Target, a winged helix-turn-helix transcriptional regulator from Actinomycetota: MSRAVGTTLTALEDSTRRGVVEALAERRMSAGELASQLDVTPAFLTRHLRVLRDARIVRASLDAGDQRRHVYELRPEPLHELRDWADDVAAFWRRQLAGFADHVETSSTSRSDRRVRGGRSARR
Starting binder, a 64-residue minibinder: SEEEEEERAIRELKRLFEIAKRILEYLEKNNPGEAYELAKEFYELLEVEVEKLKKILGRFLRRS

Predicted complex (target, then binder):
Amino acid sequence: MSRAVGTTLTALEDSTRRGVVEALAERRMSAGELASQLDVTPAFLTRHLRVLRDARIVRASLDAGDQRRHVYELRPEPLHELRDWADDVAAFWRRQLAGFADHVETSSTSRSDRRVRGGRSARR
Amino acid sequence: SEEEEEERAIRELKRLFEIAKRILEYLEKNNPGEAYELAKEFYELLEVEVEKLKKILGRFLRRS
Repeated sequence: MSRAVGTTLTALEDSTRRGVVEALAERRMSAGELASQLDVTPAFLTRHLRVLRDARIVRASLDAGDQRRHVYELRPEPLHELRDWADDVAAFWRRQLAGFADHVETSSTSRSDRRVRGGRSARR
Repeated sequence: SEEEEEERAIRELKRLFEIAKRILEYLEKNNPGEAYELAKEFYELLEVEVEKLKKILGRFLRRS
């Protein structure tokens, strides 16, 4: 699992952080607006918003009308990458199962062939 | 709750990836029969958790 995908999964593990992401999927919001919608304090969200920003899932910018007010918006790129990864994992594992099935069948054939070809195996 | 189920799903997906590393080690060590049976059971579990994750992501990426 890539470091970027692992970071995104960890960022989304917490239900508060999933709630923030879901809210920002609707529109951009300040920390106060997020806190109000999620029924928590802005101080409670500070750590969670930092985790999401560090994972590049959200972006903070200063409000055009108030330079002290941060507005958060969703950055969907890591979520797209995580979804692509989820699809790739399923495809990768399906290929591995097909390869395992072939190897098991070949090994069973080789055991039968080994009994018939005992002299060759005795060489080492 | 749905939030608890979603948190569990993400945590399980992380755990399943740790297990996948061990399965790949079995492949590298020429234990294909044992690896196949374990991988088959693992894939079924992984697919369930992958679908749950995709549902969560669908809620986040629903912009048209």

Every structure and every outcome described here is computed; none has been measured in an assay. Winged helix-turn-helix proteins typically bind DNA.

The site lies mostly on the target's helices. Much of it is apolar, including Leu9, Leu12, Leu79, Leu82, Trp85, Val89, Trp93, Leu97 and Phe100. Charged residues sit among these: Glu13, Arg18, Glu22, Asp87 and Arg94. The binder meets this surface with two helices. On helix 1, Glu3, Glu6, Ile10, Arg11, Lys14 and Phe17 face the target. On helix 2, Tyr36, Phe42, Tyr43, Leu46, Val50, Leu53, Leu57, Phe60 and Leu61 supply most of the apolar contact, while Lys54 forms a salt bridge with the target's Asp87 and Arg59 one with its Glu22.

The first step makes one substitution on helix 1, Ile10Trp. Ile10 lies against the target's Leu9, Leu12 and Glu13. With tryptophan there, predicted affinity decreases, and the starting design stays the best design so far. The model does not place Trp10 with confidence, so its contacts cannot be read; the likely reason is that so large a ring system fits poorly where isoleucine sat.

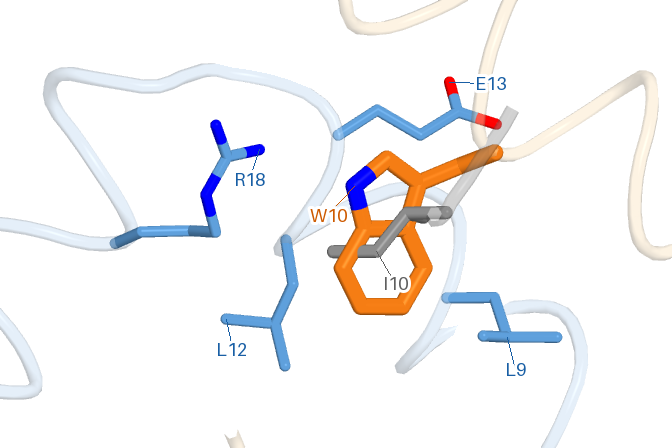
Close-up of Ile10Trp with the target's Leu9, Leu12, Glu13 and Arg18; the old side chain is gray, the new one orange and the target's residues blue. Here and below, any dashes link polar atoms that lie close in one sampled model; some don't hold up in repeat predictions, and the text doesn't count them.

The next step is Arg62Glu, in the loop after helix 2. Arg62 makes only light contact with the target's Glu26. Predicted binding is essentially unchanged, and the substitution is not kept. Glu62 forms a salt bridge with the target's Arg83, and the binder's neighboring Arg63 forms one with Glu26. Perhaps charge pairs at this end of the chain add little.

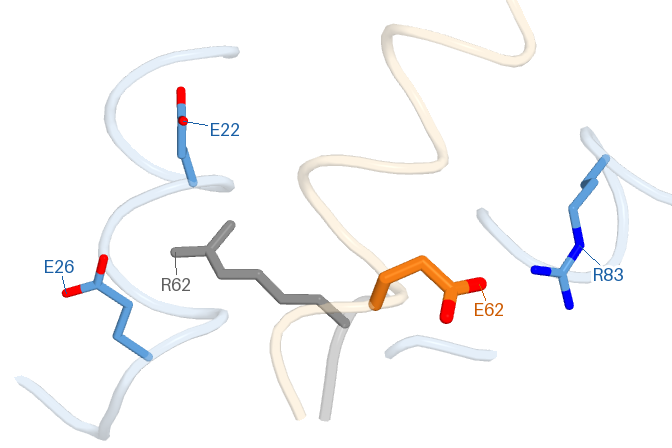
Close-up of Arg62Glu with the target's Glu22, Glu26 and Arg83.

The third step is Val50Leu, in helix 2, where Val50 touches the target's Ala86. The leucine version is a better predicted binder and becomes the best design so far. Leu50 keeps the contact with Ala86 and adds Val89 and Ala90. Since this is the only substitution, the predicted gain belongs to it, probably because the longer apolar side chain covers more of an apolar patch.

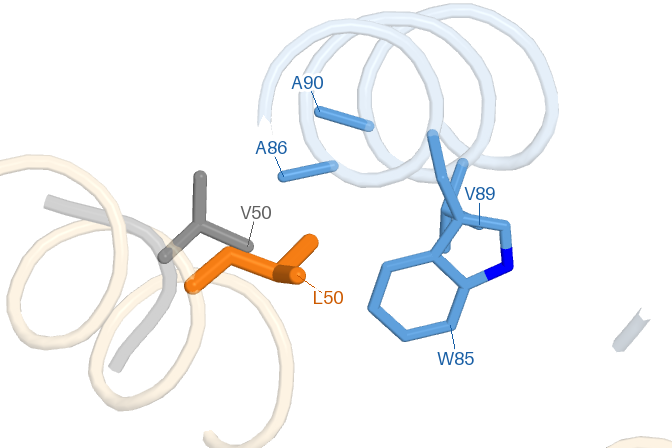
Close-up of Val50Leu with the target's Trp85, Ala86, Val89 and Ala90.

Four substitutions now come together: Phe17Ala, Leu46Gln, Leu53Met and Arg62Gln. Phe17 touches the target's Met1 and Trp85, Leu46 its Trp93, and Leu53 its Leu9 and Leu82; Arg62 has only a light contact with Ala25. The group is predicted to destabilize the complex by a large margin, and none of it is kept. None of the new side chains is placed reliably. Losing the aromatic ring at 17 and putting a polar group at 46 could both hurt, but the step cannot separate them.

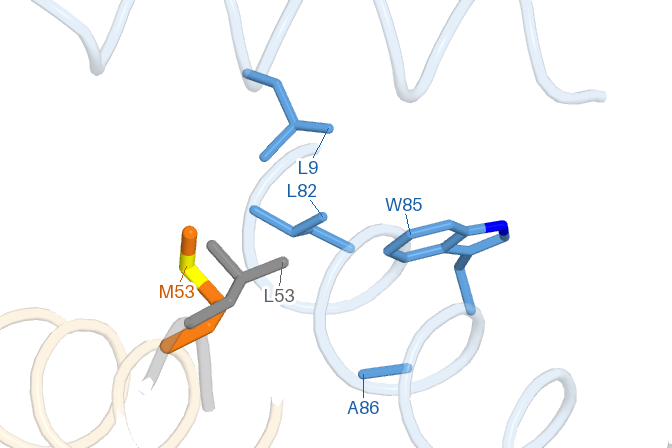
Close-up of Leu53Met with the target's Leu9, Leu82, Trp85 and Ala86.

This step combines Arg11Lys, Gly33Glu, Tyr43Leu and Phe60Leu. Arg11 lightly touches the target's Glu13, and Gly33 its Val104. Tyr43 lies against Trp93 and Leu97, and Phe60 against Leu12, Arg18, Val21, Glu22 and Leu79. Together the four are predicted to stabilize the complex, and all are carried forward. Lys11 now forms a salt bridge with Glu13. Glu33 still makes only light contact, with Val104 and Ser108. Leu43 meets Arg94 and Leu97, while Leu60 keeps every contact of Phe60 except Leu79. Pro32 and Ala35 gain contact with the target's Phe100 as Ala39 loses it. The better-paired charge at 11 may help, though the gain cannot be assigned to any one change.

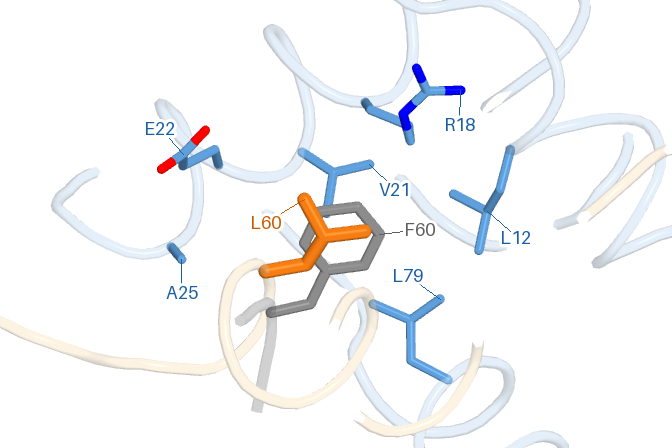
Close-up of Phe60Leu with the target's Leu12, Arg18, Val21, Glu22, Ala25 and Leu79.

Next come Ile10Tyr, Glu34Met and Glu37Thr. Ile10 rests on the target's Leu9, Leu12 and Glu13; Glu34 and Glu37 have no steady contact with the target. Predicted binding is much weaker, so the best design so far stands. Tyr10 keeps all three contacts and adds Arg18, and the new residues at 34 and 37 still touch nothing steadily. Leu60 loses Leu12, however, and Pro32 loses Phe100. The contacts do not account for so large a drop.

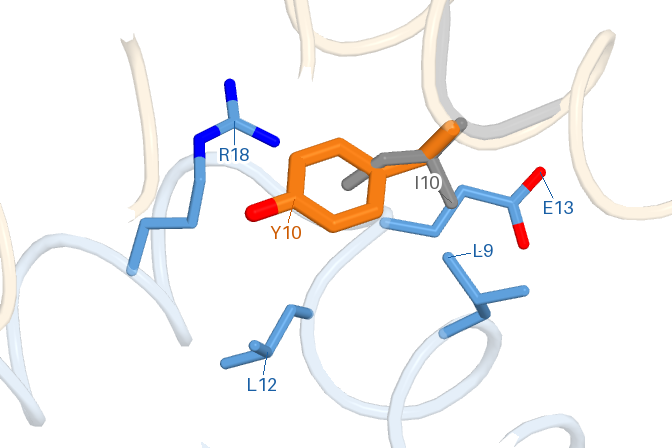
Close-up of Ile10Tyr with the target's Leu9, Leu12, Glu13 and Arg18.

The following step makes three substitutions: Lys14Glu, Phe42Trp and Leu61Tyr. Lys14 touches the target's Leu9, hydrogen-bonds to Thr10 and forms a salt bridge with Glu13. Phe42 lies on Trp93, and Leu61 on Leu79 and His80. The trio is predicted to diminish binding severely and is dropped. No new side chain has a trustworthy position. One probable contributor is the reversed charge at 14, which would set glutamate near the target's Glu13.

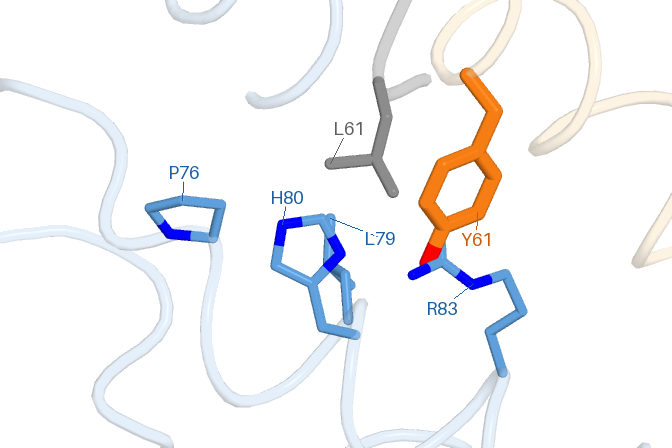
Close-up of Leu61Tyr, laid onto the earlier design's pose, with the target's Pro76, Leu79, His80 and Arg83.

Now Glu3Leu, Glu33Tyr, Leu53Arg and Leu60Phe are made together. Glu3 touches the target's Ser15 and hydrogen-bonds to Arg18 through its backbone. Glu33 lightly meets Val104 and Ser108, Leu53 lies on Leu9 and Leu82, and Leu60 covers Leu12, Arg18, Val21 and Glu22. This variant is a far poorer predicted binder, and the design is left as it was. Its new side chains cannot be located with confidence. Phenylalanine occupied position 60 in earlier designs, so a charged arginine facing two leucines at 53 is the likelier suspect.

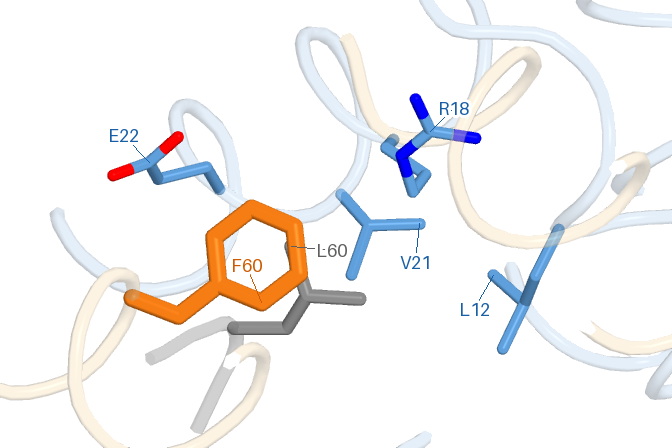
Close-up of Leu60Phe, laid onto the earlier design's pose, with the target's Leu12, Arg18, Val21 and Glu22.

Two substitutions follow, Leu27Thr in helix 1 and Ala39Val in helix 2. Leu27 touches the target's Phe100, and Ala39 its Leu97. The pair is predicted to boost binding, and both changes are carried forward. Thr27 stays on Phe100, while Val39 now reaches Trp93, Leu97 and Phe100. Pro32 loses its contact with Phe100, and Arg59 loses some contact with Glu22. The bulkier apolar side chain at 39 offers a plausible reason, but the two changes are not tested apart.

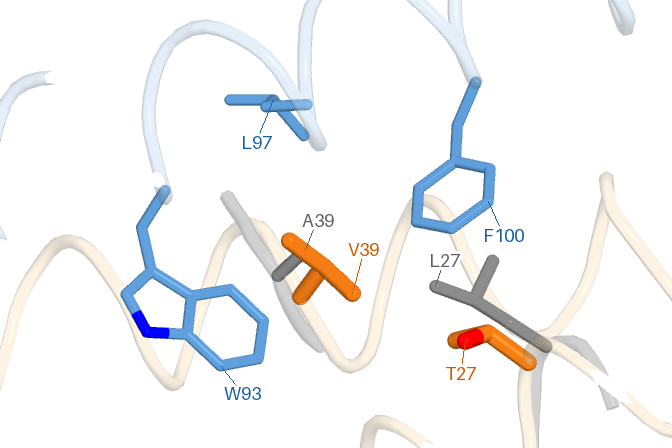
Close-up of Ala39Val and Leu27Thr with the target's Trp93, Leu97 and Phe100.

Lys14Ala is made alone in this step. Lys14 touches the target's Leu9, hydrogen-bonds to Thr10 and pairs with Glu13 in a salt bridge. Predicted affinity decreases greatly, and lysine stays. Ala14 has only light contact with Leu9 and Glu13, and the binder's Lys11 also loses its salt bridge with Glu13. Leu13 gains contact with Leu9, which evidently does not compensate. The loss probably reflects the missing positive charge and hydrogen bond.

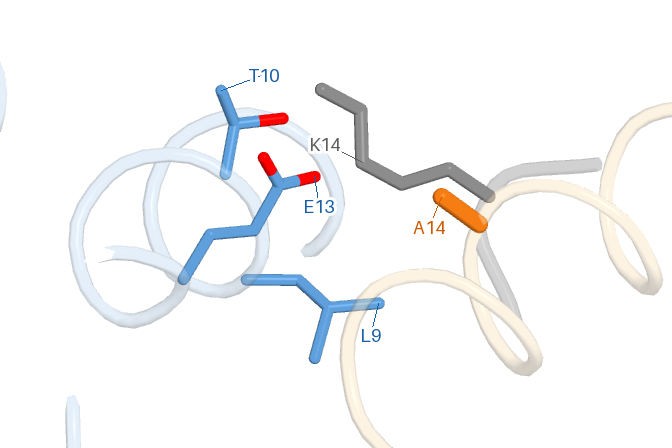
Close-up of Lys14Ala with the target's Leu9, Thr10 and Glu13.

Four more substitutions are combined here: Pro32Gln, Glu47Asn, Leu53Glu and Leu61Val. Pro32 touches the target's His103, Glu47 forms a salt bridge with Arg94, Leu53 lies on Leu9 and Leu82, and Leu61 on Leu79 and His80. Predicted binding is far weaker, and nothing is carried forward. The model is unsure of all four new side chains. Removing the charge that pairs with Arg94 and placing another among leucines are both reasonable suspects.

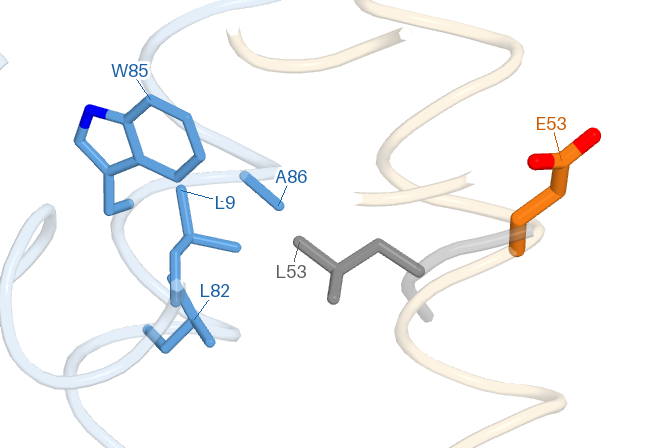
Close-up of Leu53Glu, laid onto the earlier design's pose, with the target's Leu9, Leu82, Trp85 and Ala86.

The next pair is Glu6Asp and Ile10Val. Glu6 forms a salt bridge with the target's Arg18, and Ile10 touches Leu9, Leu12 and Glu13. The pair is predicted to destabilize the complex strongly and is not kept. Asp6 still touches Arg18 but without the salt bridge, and Val10 no longer reaches Leu12. The salt bridges from Lys11 to Glu13 and from Arg59 to Glu22 disappear too. Both new side chains are shorter, which may explain their lost contacts.

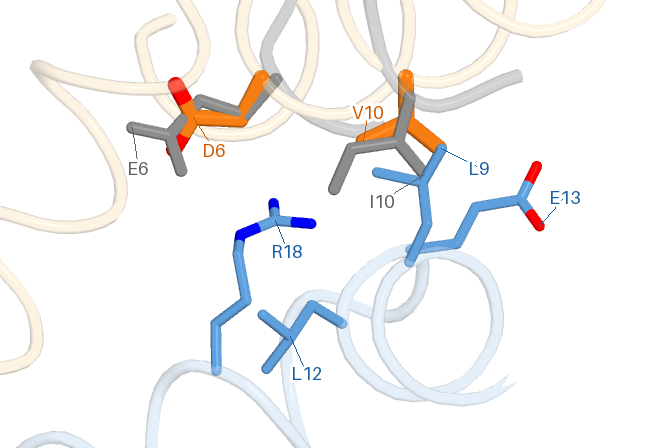
Close-up of Ile10Val and Glu6Asp with the target's Leu9, Leu12, Glu13 and Arg18.

This step joins Glu3Ala, Ile10Val, Leu24Ile and Arg62Gly. Glu3 touches the target's Ser15 and hydrogen-bonds to Arg18 through its backbone, Ile10 meets Leu9, Leu12 and Glu13, Leu24 lies on Phe92 and Trp93, and Arg62 brushes Glu22 and Ala25. The result is a much poorer predicted binder, so the best design so far is unchanged. Ala3 keeps the backbone hydrogen bond but loses Ser15. Val10 loses Leu12, Ile24 loses Phe92, and Gly62 has no steady contact. Leu46 gains Val89. Several small losses of apolar contact may add up.

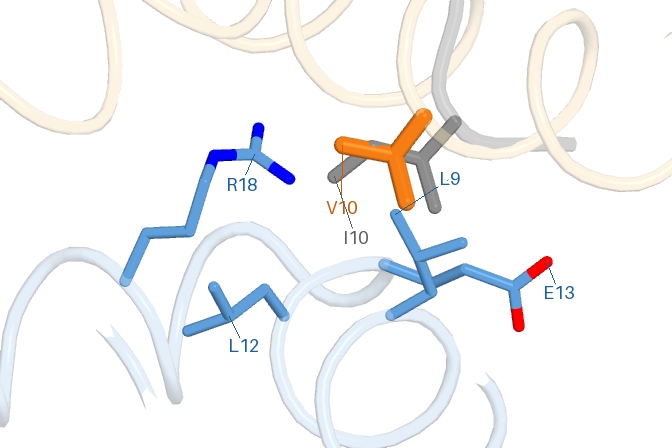
Close-up of Ile10Val with the target's Leu9, Leu12, Glu13 and Arg18.

Ile10Val, Leu13Ala and Lys14Ala are now tried together. Ile10 touches the target's Leu9, Leu12 and Glu13; Leu13 has no steady contact; Lys14 touches Leu9, hydrogen-bonds to Thr10 and pairs with Glu13. Predicted affinity drops by a large amount, and all three are discarded. Val10 keeps its contacts this time, and Ala13 lightly meets Leu9. Ala14 keeps only Leu9, and Lys11 again loses its salt bridge with Glu13. Since Lys14Ala alone already brings a large predicted loss, it may account for much of this one.

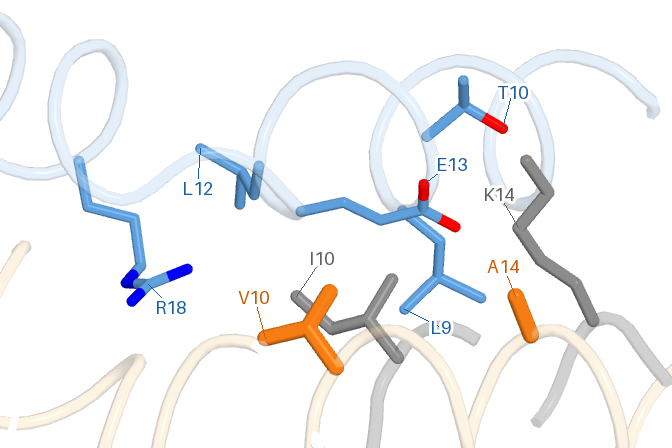
Close-up of Ile10Val and Lys14Ala with the target's Leu9, Thr10, Leu12, Glu13 and Arg18.

Helix 2 takes Glu47Asp, Leu50Tyr and Leu61Ile. Glu47 forms a salt bridge with the target's Arg94, Leu50 touches Trp85, Ala86, Val89 and Ala90, and Leu61 lies on Leu79 and His80. The trio is predicted to diminish binding heavily, and the earlier residues remain. None of the replacements can be placed with confidence. Tyrosine's larger, partly polar side chain may suit the apolar patch at 50 less well than leucine.

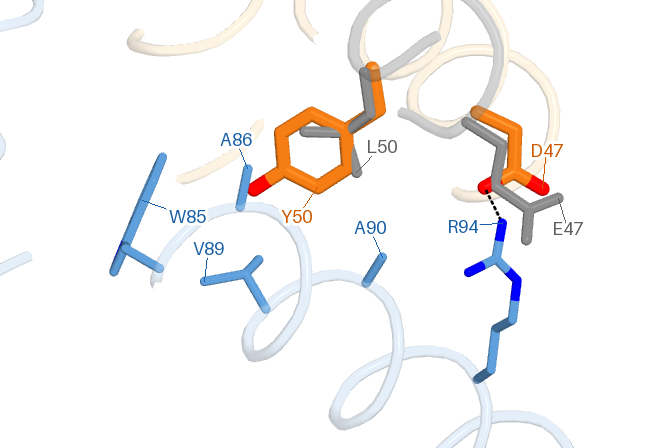
Close-up of Leu50Tyr and Glu47Asp with the target's Trp85, Ala86, Val89, Ala90 and Arg94.

Ile10Tyr returns, now with Leu43Gln and Arg63Trp. Ile10 has its usual contacts with the target's Leu9, Leu12 and Glu13, Leu43 touches Trp93, Arg94 and Leu97, and Arg63 has no steady contact. The complex is predicted to be strongly destabilized, and the design stays as it was. Where the new side chains sit is uncertain. Polar glutamine in place of leucine beside Trp93 and Leu97 is one likely cost.

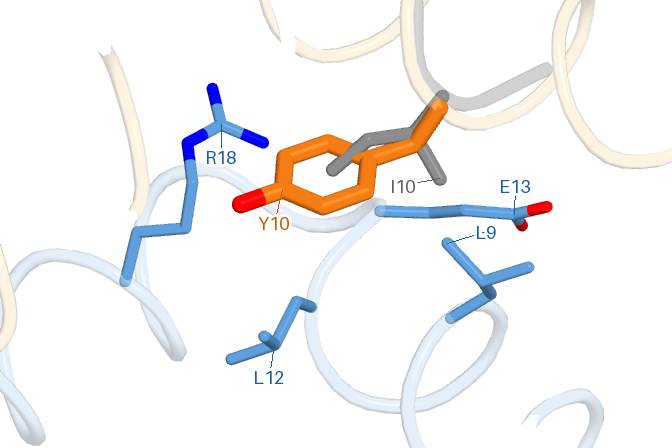
Close-up of Ile10Tyr with the target's Leu9, Leu12, Glu13 and Arg18.

The next two substitutions are Glu6Asp and Arg63Glu. Glu6 pairs with the target's Arg18, and Arg63 touches nothing steadily. Predicted binding holds level, so neither is carried forward. Asp6 keeps the salt bridge with Arg18, and Glu63 forms a new one with Arg83. Leu13 gains Trp85 and Lys54 gains Arg83, but Arg59 loses its salt bridge with Glu22. Gains and losses in charge pairing may roughly cancel.

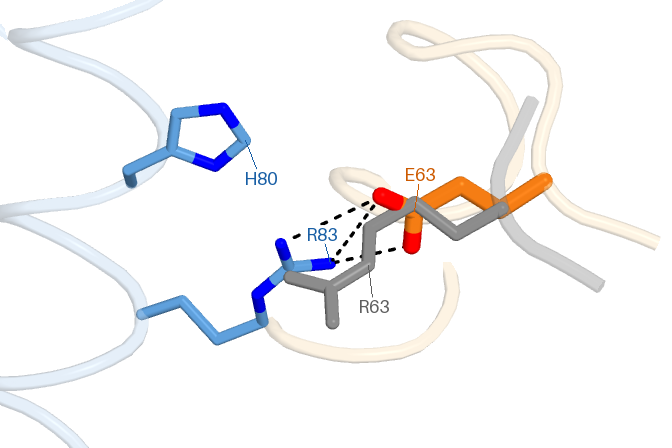
Close-up of Arg63Glu with the target's His80 and Arg83.

This step makes Leu13Ala, Ile23Leu and Glu51Pro. Leu13 and Glu51 have no steady contact with the target, while Ile23 touches Trp93. The three together give a better predicted binder and are carried forward. Ala13 lightly meets Leu9 and Trp85, Leu23 stays on Trp93, and Pro51 touches nothing steadily. Elsewhere, Ile10 gains Arg18 and Phe17 gains Val5 and Gly6, while Lys11 loses its salt bridge with Glu13 and Leu43 loses Trp93. The added apolar contact at Phe17 may help, but the contacts do not show which substitution matters, and they offer no explanation for proline at 51.

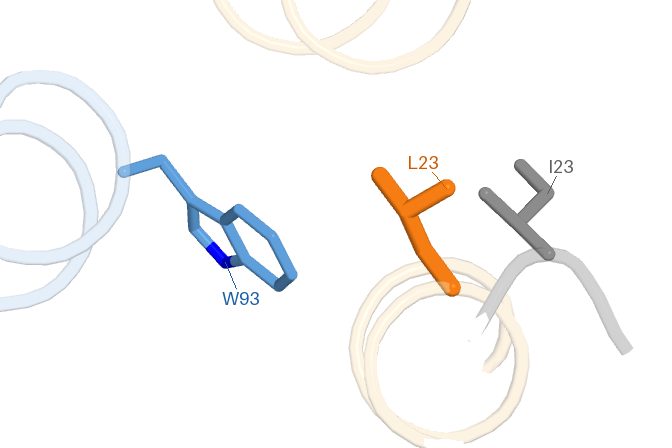
Close-up of Ile23Leu with the target's Trp93.

That last design is the best overall. It carries Lys11, Ala13, Leu23, Thr27, Glu33, Val39, Leu43, Leu50, Pro51 and Leu60, and its predicted binding is far stronger than that of the starting design. Its interface is modelled with confidence.

Final binder: SEEEEEERAIKEAKRLFEIAKRLLEYTEKNNPEEAYELVKEFLELLEVELPKLKKILGRLLRRS

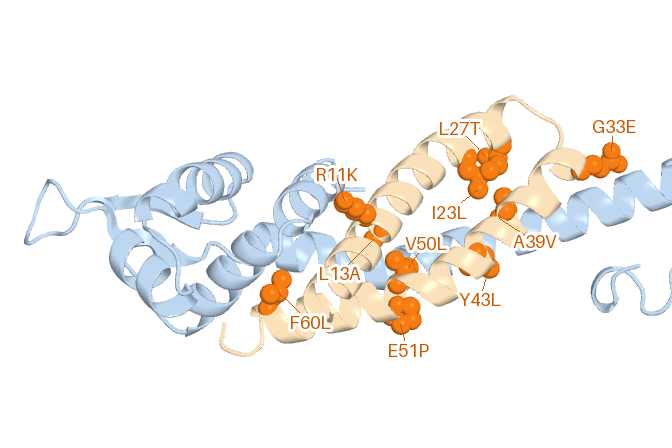
The whole final complex, with the target pale blue, the binder pale orange and the side chains that differ from the start shown as orange spheres.

The predictions favor a binder that pairs apolar helix faces with well-placed charges. On helix 1, Lys14 is the clearest anchor: it needs a positive charge near the target's Glu13, and alanine alone is costly. Position 10 favors isoleucine; tryptophan alone is predicted to be worse, while tyrosine and valine appear only in losing groups. Glutamate at 6 answers Arg18, and aspartate seems tolerable there in one pairing. Phe17 supplies apolar contact near Trp85, though its loss was never tested alone.

On helix 2, positions 39, 43, 46, 50, 53, 57, 60 and 61 call for apolar side chains along the target's leucines, valines and aromatic residues. Leu50 has the firmest support, since its gain over valine was isolated. At 53, methionine, arginine and glutamate all fall in losing groups, so leucine is the safer choice. Glu47 facing Arg94 and Lys54 facing Asp87 are charge pairs worth keeping.

The predictions advise against removing or reversing the charge at 14, and they make polar or charged residues within the apolar stretch look risky. Contact counts alone are a poor guide: new salt bridges from the tail at 62 and 63 bring no predicted gain, and a favorable step can include a residue, such as Pro51, that never steadily touches the target.